# Minibinder variants against the major tail protein

The target is the major tail protein.

Target sequence: MALVPSGIKKVDRSQWLTYLDTTPSEDTQNWAILGVGITEFAIAYNPQVDTEKWIIEDNARNDHTSNQKQGSVSQKIYKGDPCFEFAHKGCDKLNYITHILEIDRWNGTTEGKYPAKMSDGMIAITQKGGDNAVLEYDLYFNGEPTEGEVTFTGDVPTFAPKVG

Starting binder: SSPPEMILDALKSPEFRKLLKKYVAEKDEEKSNEIADDMGKRFLKRFGLKESKKEDRRKAQKFNFVIWQYAKRKRQ

In silico complex, binder last:
Amino acid sequence: MALVPSGIKKVDRSQWLTYLDTTPSEDTQNWAILGVGITEFAIAYNPQVDTEKWIIEDNARNDHTSNQKQGSVSQKIYKGDPCFEFAHKGCDKLNYITHILEIDRWNGTTEGKYPAKMSDGMIAITQKGGDNAVLEYDLYFNGEPTEGEVTFTGDVPTFAPKVG
Amino acid sequence: SSPPEMILDALKSPEFRKLLKKYVAEKDEEKSNEIADDMGKRFLKRFGLKESKKEDRRKAQKFNFVIWQYAKRKRQ
């Protein structure tokens, strides 16, 4: 550790928490943790073309205007996993909407508040089955996330958007 | 054809433009989602794609994401 500057600490993978909103049409927050049965989950930032401008403004141009944020999930199926139970309801849908909550639990305050972001999201189920009981889906993030903080009551997070 | 080209081709058609207007105007969330889902299934049919094939399904899902982004922006 002599080669590592003072104050640099390893962040444990378990300190990067992601949740899916299981009641996206309701004001009441019901977050299900994304992690049971998942060995890998990564968020990729992909270049995108502004297709809206092409459609609306008579094909003015296709410019790269933002990076498309996308998660890819491969999830083993466990009875009683609320994240799986919610995602699975979207198997026959091409338009399955949620909110995605990302929590930096590694950067909490002494008051137990953790930086967090909430995004509008779409669950895109790509496959169910294979050699194991697995559900595969993509998570598409739409627009700018809402910045805020999370507090936990037991294991249950509550998101509070940043004022101002 | 590439997915961006397929999406633009579909959205230039009168059928999809009419459905897109209906989708944007619909205030009921459940009915709105049903219209979008129908558009995704029509997208599959337009290009001879099968919802059961992973690659084809992803193309329709990307189409649905694009119209959802559009609708959210227009409803502001």

Nothing here is measured in the lab: the structures are predicted, and each outcome is a computed assessment of the modelled interface.

## The aromatic contacts and the Leu94 loop

The first variant changes the binder's Leu8 to Ala and Trp68 to Phe, and it ranks far below the starting design. In that design, Leu8 on helix 1 rests against target Thr51 and Trp54, while Trp68 on helix 4 covers target Ile97, Asp120, Gly121, Met122 and Asn142. Both replacements offer less surface, and the variant has no reliable placement on the target.

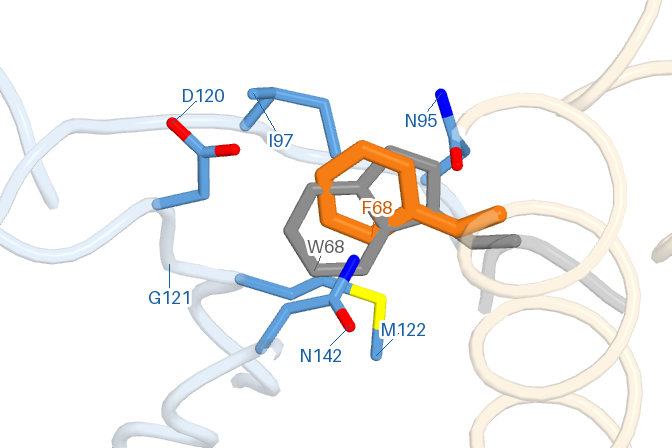
Trp68 to Phe near target Ile97, Met122 and Asn142, with the old side chain in gray, the new one in orange and target residues in blue. Here and below, any dashes link polar atoms that lie close in one sampled model; the discussion ignores those that don't recur across predictions.

Ala36 to Met with Gly40 to Ala, both on helix 3, is predicted to be very harmful. Ala36 sits against target Asn95, and Gly40 grazes target Leu94. Larger side chains may crowd this loop, although the modelled complex is too uncertain to show a clash.

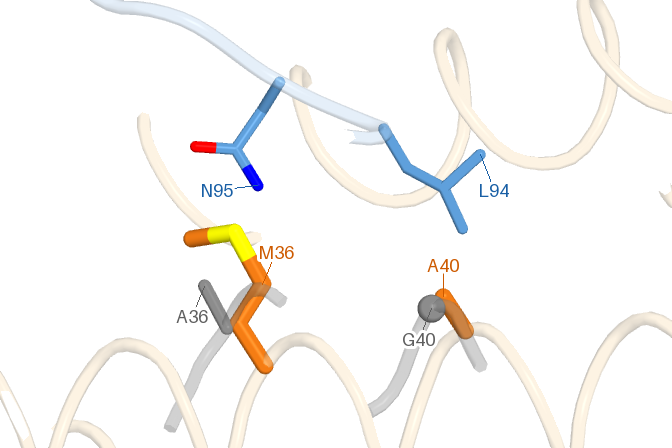
Ala36 to Met and Gly40 to Ala beside target Leu94 and Asn95.

Combining Leu11 to Ala with Lys74 to Ser also scores far below the start, with no dependable binding arrangement. Leu11 on helix 1 originally leans on target Ile55, whereas Lys74 on helix 4 has no lasting partner. Lost hydrophobic packing is a possible cause, but the mutations are not separated.

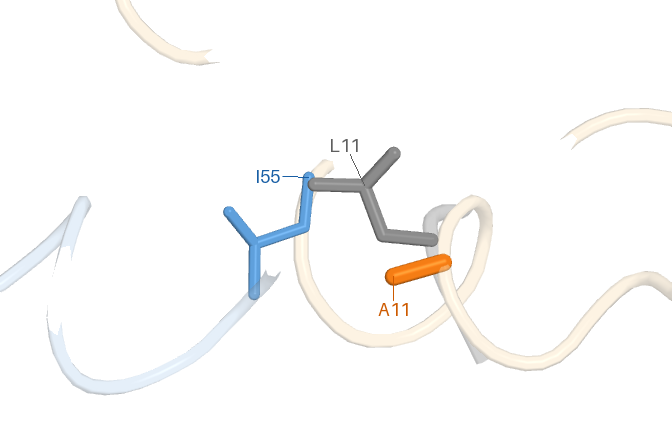
Leu11 to Ala beside target Ile55.

With Pro3 to Leu and Asp37 to Glu, the binder ranks higher, and this becomes the working design. Position 3 stays clear of the target. On helix 3, Asp37 hydrogen-bonds to the backbone of target Leu94. Glu keeps that bond, adds another to the Asn95 backbone and lies along Lys93, Leu94 and Asn95. Its longer reach is the likelier source of the gain, though Leu3 may contribute indirectly.

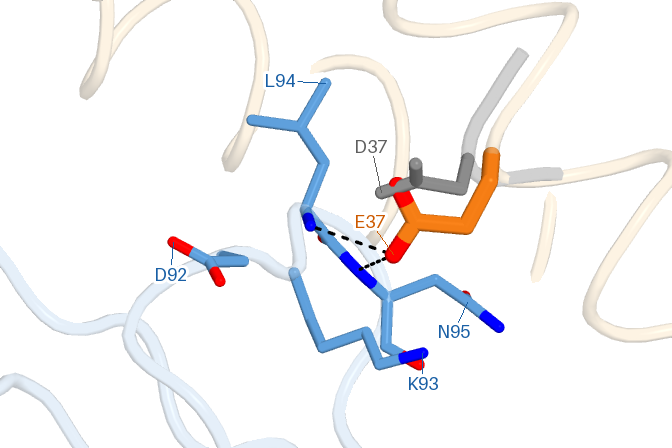
Asp37 to Glu beside the target loop from Asp92 to Asn95.

## Charges facing the strands and the loop

Ile7 to Glu together with Arg58 to Lys scores below the working design. Ile7 has no stable target contact, but Glu brings a negative charge close to target Glu52. On helix 4, Arg58 forms a salt bridge with target Asp138, whereas the shorter Lys rests on Thr126 instead. New packing elsewhere, on target Ile55, Ile56 and Glu57, apparently fails to offset the repulsion, the lost bridge or both.

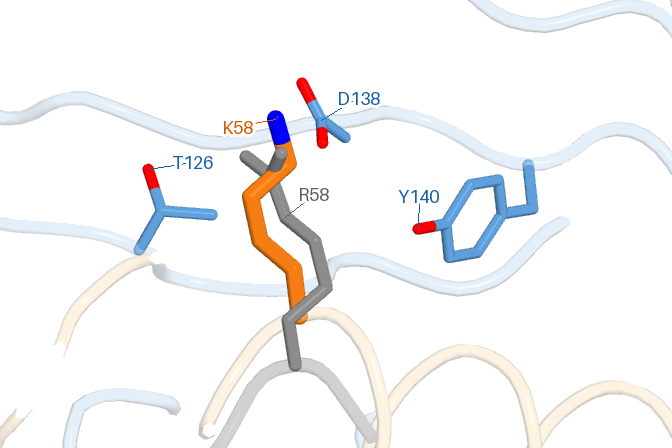
Arg58 to Lys near target Thr126, Asp138 and Tyr140.

A variant carrying Glu37 to Gly and Arg58 to Tyr ranks much lower, and its position on the target is unresolved. Gly has no side chain to reach the target's Leu94 loop, and Tyr has no positive charge for target Asp138.

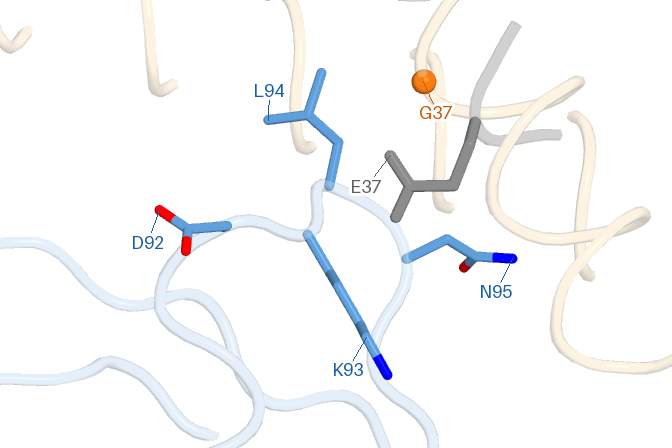
Glu37 to Gly beside target Lys93, Leu94 and Asn95.

On its own, Arg58 to Met is predicted to be severely harmful. Met is long and flexible but cannot form the salt bridge to target Asp138, and no credible complex emerges. This isolates Arg58 as important, probably because its charged guanidinium group suits the acidic partner.

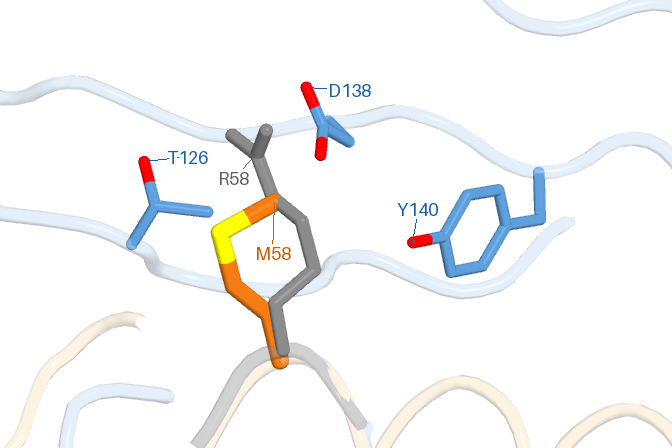
Arg58 to Met near target Thr126, Asp138 and Tyr140, with the variant overlaid on the earlier design's pose.

Pairing Glu37 to Lys with Arg57 to Pro puts the binder far below the working design, again without a trustworthy placement. Lys reverses the charge facing the target's Leu94 loop. Pro cannot make the hydrogen bonds from Arg57 to the backbone of target Cys91 and Ile125, and may also distort helix 4.

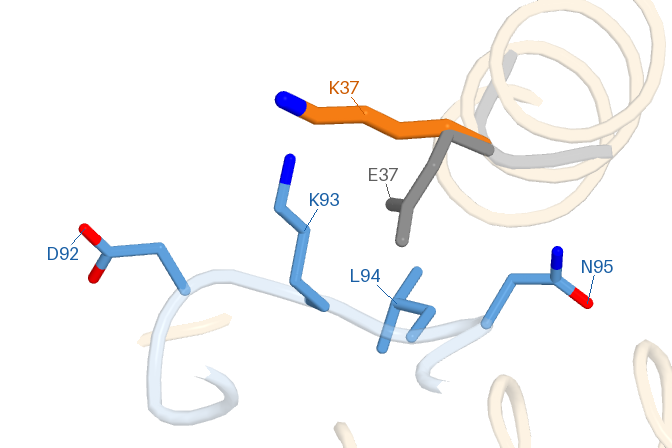
Glu37 to Lys beside target Lys93, Leu94 and Asn95, with the variant overlaid on the earlier design's pose.

Glu37 to Met plus Lys72 to Asn scores far lower too. Met lacks the carboxylate that bonds to the target loop. Asn is shorter than Lys and neutral, so it cannot reproduce the salt bridge from helix 4 to target Asp120 and may not reach the Asn142 backbone. The prediction is too uncertain to locate either new side chain.

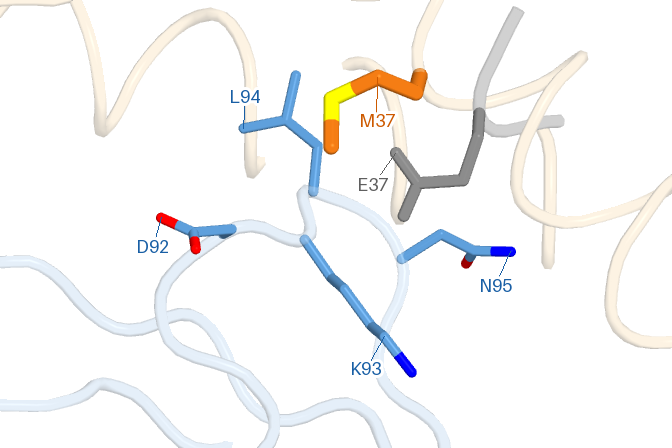
Glu37 to Met beside the target loop from Asp92 to Asn95.

## The centre and rim of the interface

Gln61 to His, in the middle of helix 4, ranks above the working design and is carried forward. Gln sits on target Ala124 and hydrogen-bonds to the Ile125 backbone. His preserves both interactions and also meets Leu94, while binder Gln69 gains a hydrogen bond to target Asn142. The ring seems to add packing without sacrificing the polar contact.

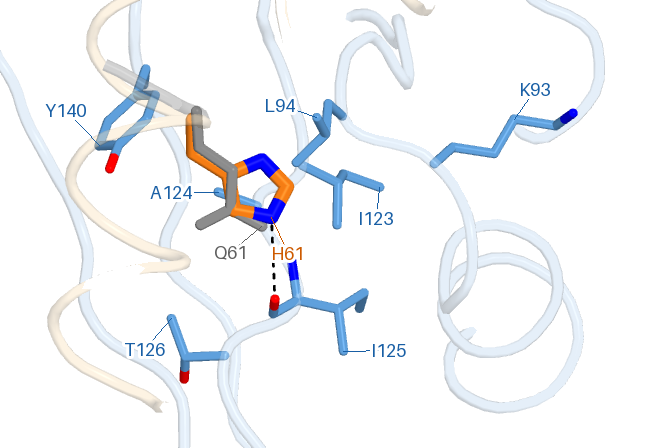
Gln61 to His among target Leu94, Ala124 and Ile125.

When Glu37 to Met is combined with Gln69 to Met, the variant ranks far lower. Met37 still touches target Lys93 and Leu94 but loses Asn95 and the backbone hydrogen bonds. Met69 on helix 4 stays against target Asn142 without the bonds that Gln makes to Gln68 and Asn142. At one or both sites, packing appears to be a poor substitute for hydrogen bonding.

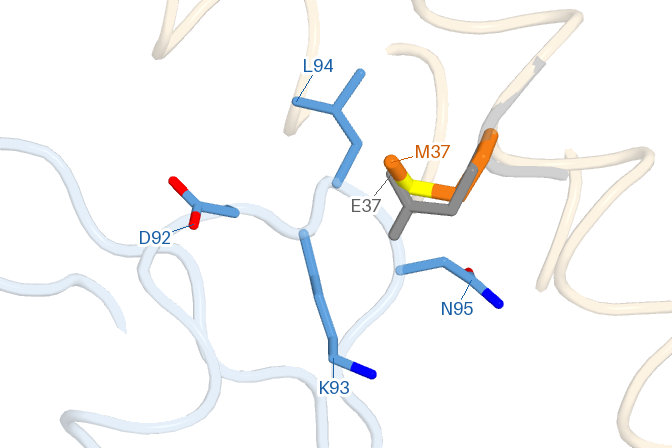
Glu37 to Met near target Lys93, Leu94 and Asn95.

Leu8 to Ala alone is predicted to be harmless, but brings no gain and is not kept. By this stage Leu8 has no persistent target contact. Ala just brushes target Trp54, and binder Pro4 and Ile7 settle against that ring. This points toward Trp68 to Phe as the trouble in the first variant, though the surrounding design has since changed.

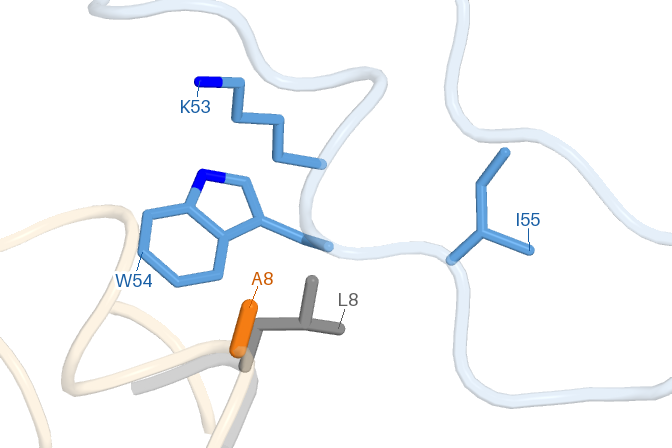
Leu8 to Ala near target Lys53, Trp54 and Ile55.

Changing the binder's Leu11 to Val and its loop residue Ser52 to Asp scores above the working design, and both mutations are retained. Neither position holds a steady target contact before or after. Binder Lys72 gains a hydrogen bond to the target's Asn142 backbone, while Gln69 loses its bond to that residue. These contacts do not explain the improvement.

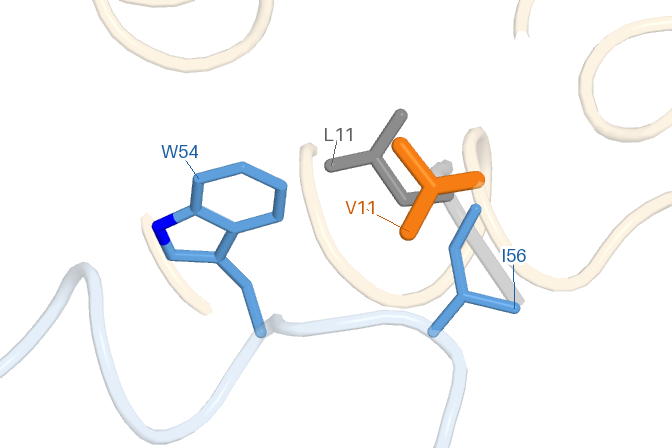
Leu11 to Val near target Trp54 and Ile56.

## Along helix 4

Arg57 to Glu with Lys62 to Asn is predicted to be strongly harmful, leaving no convincing arrangement of the two proteins. Arg57 bonds to the backbone of target Cys91 and Ile125 and lies on Thr126. Glu cannot donate such hydrogen bonds. Asn is probably too short to replace Lys62, which bonds to target Gln70 and rests on Tyr140.

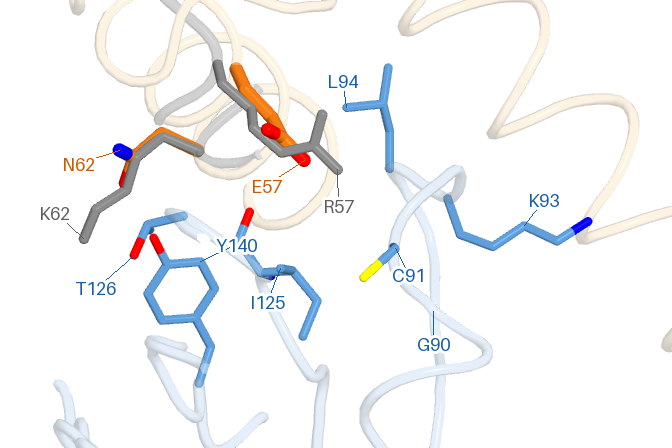
Arg57 to Glu and Lys62 to Asn near target Cys91, Ile125, Thr126 and Tyr140, with the variant overlaid on the earlier design's pose.

The variant with Arg17 to His and Arg73 to Val ranks level with the working design and is not adopted. Position 17 on helix 2 has no regular target contact in either form. Val73 gives up the salt bridge from Arg to target Glu52, suggesting that this pairing near the binder's end is dispensable.

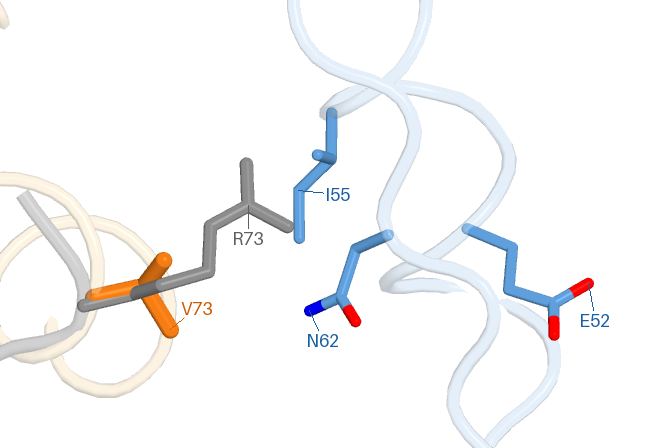
Arg73 to Val near target Glu52, Ile55 and Asn62.

Val66 to Gln scores about the same, so Val stays. Val packs against target Thr51, whereas Gln only skims Thr51, Trp54 and Ile56. The bond from binder Lys62 to target Gln70 also disappears. Neither original contact seems essential.

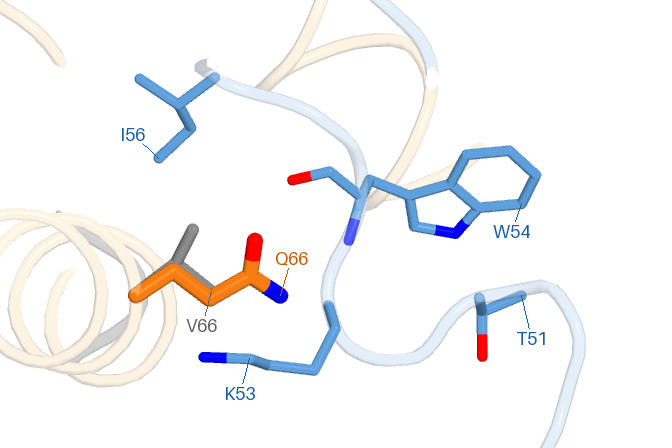
Val66 to Gln near target Thr51, Trp54 and Ile56.

Together, Lys62 to Leu and Asn64 to Asp rank far below the working design. Leu keeps the packing on target Tyr140 but loses the Gln70 bond. Asn64 rests on target Leu94, while Asp has only glancing contact with Leu94, Asn95 and Met122. Binder Arg57 picks up contacts with target Lys93 and Leu94, and Glu37 stops packing on target Asn95. Since the previous variant tolerates losing the Gln70 bond, placing a charge beside hydrophobic residues may be the larger problem, although Asp64 is not tried alone.

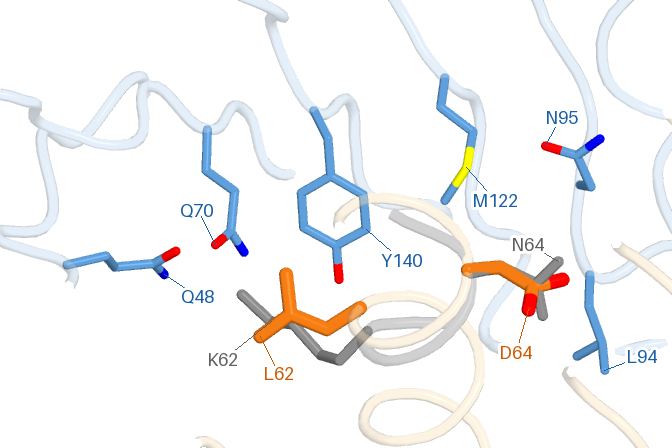
Lys62 to Leu and Asn64 to Asp near target Gln70, Leu94, Met122 and Tyr140.

His61 to Phe scores far lower. Phe lies against target Leu94, Ala124 and Ile125 but cannot hydrogen-bond to the Ile125 backbone. The binder shifts: Leu8 leaves target Trp54, Glu37 loses its packing on target Asn95, and Arg73 trades target Glu52 for Glu57. Both Gln and His make the backbone bond, so this site appears to need a polar group as well as bulk.

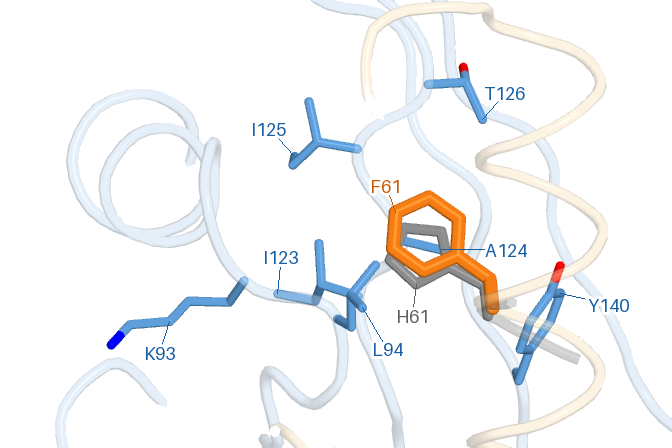
His61 to Phe among target Leu94, Ala124 and Ile125.

Leu8 to Tyr combined with Phe65 to Leu is predicted to be harmful. Leu8, which touches target Trp54 in the working design, gives way to a Tyr resting on Ile55. Phe65 spans target Gln68, Met122, Tyr140, Phe141 and Asn142, but Leu reaches only Tyr140. Binder Glu29, Glu37 and Lys62 also lose contacts with target Ser25, Asn95 and Gln70, respectively. The reduced coverage at position 65 is a plausible cause, though Tyr8 may share responsibility.

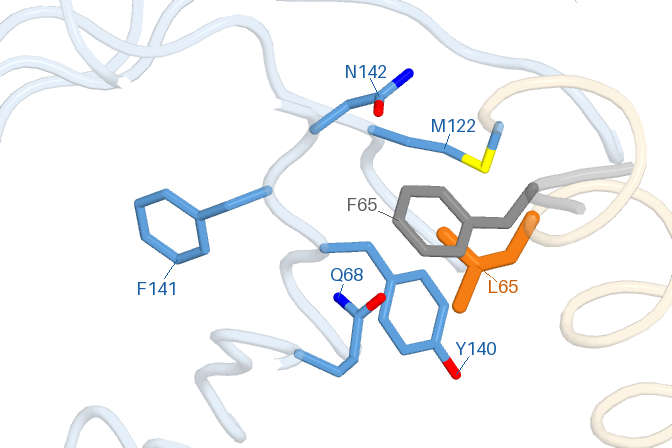
Phe65 to Leu near target Gln68, Met122, Tyr140, Phe141 and Asn142.

## The interface as a whole

The best design carries Pro3 to Leu, Leu11 to Val, Asp37 to Glu, Ser52 to Asp and Gln61 to His. It ranks far above the start, and its interface is predicted with confidence.

Final binder: SSLPEMILDAVKSPEFRKLLKKYVAEKDEEKSNEIAEDMGKRFLKRFGLKEDKKEDRRKAHKFNFVIWQYAKRKRQ

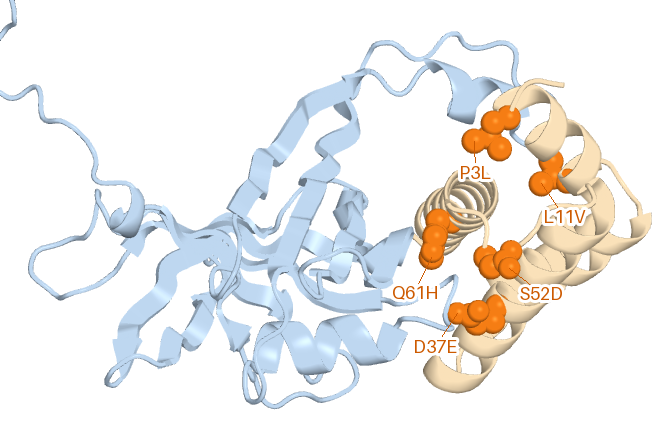
The final complex, with the target in pale blue, the binder in pale orange and side chains that differ from the start as orange spheres.

The predictions favor a binder that lays helix 4 across the target's strands and holds the Leu94 loop with helix 3. The clearest preferences come from single mutations: Arg at binder position 58, facing target Asp138, and His at 61, combining packing with a hydrogen bond to the target's Ile125 backbone.

Paired mutations give less direct support for Glu at binder position 37, bonding to the loop backbone, and Arg at 57, bonding to target Cys91 and Ile125. They also favor large aromatics at 65 and 68 over the surface around target Met122, Lys at 72 beside target Asp120, neutral Asn at 64, and small residues at 36 and 40. Binder positions 8, 17, 66 and 73 each tolerate a substitution.

The changes to avoid, according to these predictions, are replacing the central hydrogen-bonding or charged side chains with purely hydrophobic ones and shrinking the aromatics. An acidic side chain near target Glu52 or at binder position 64 also looks unfavorable.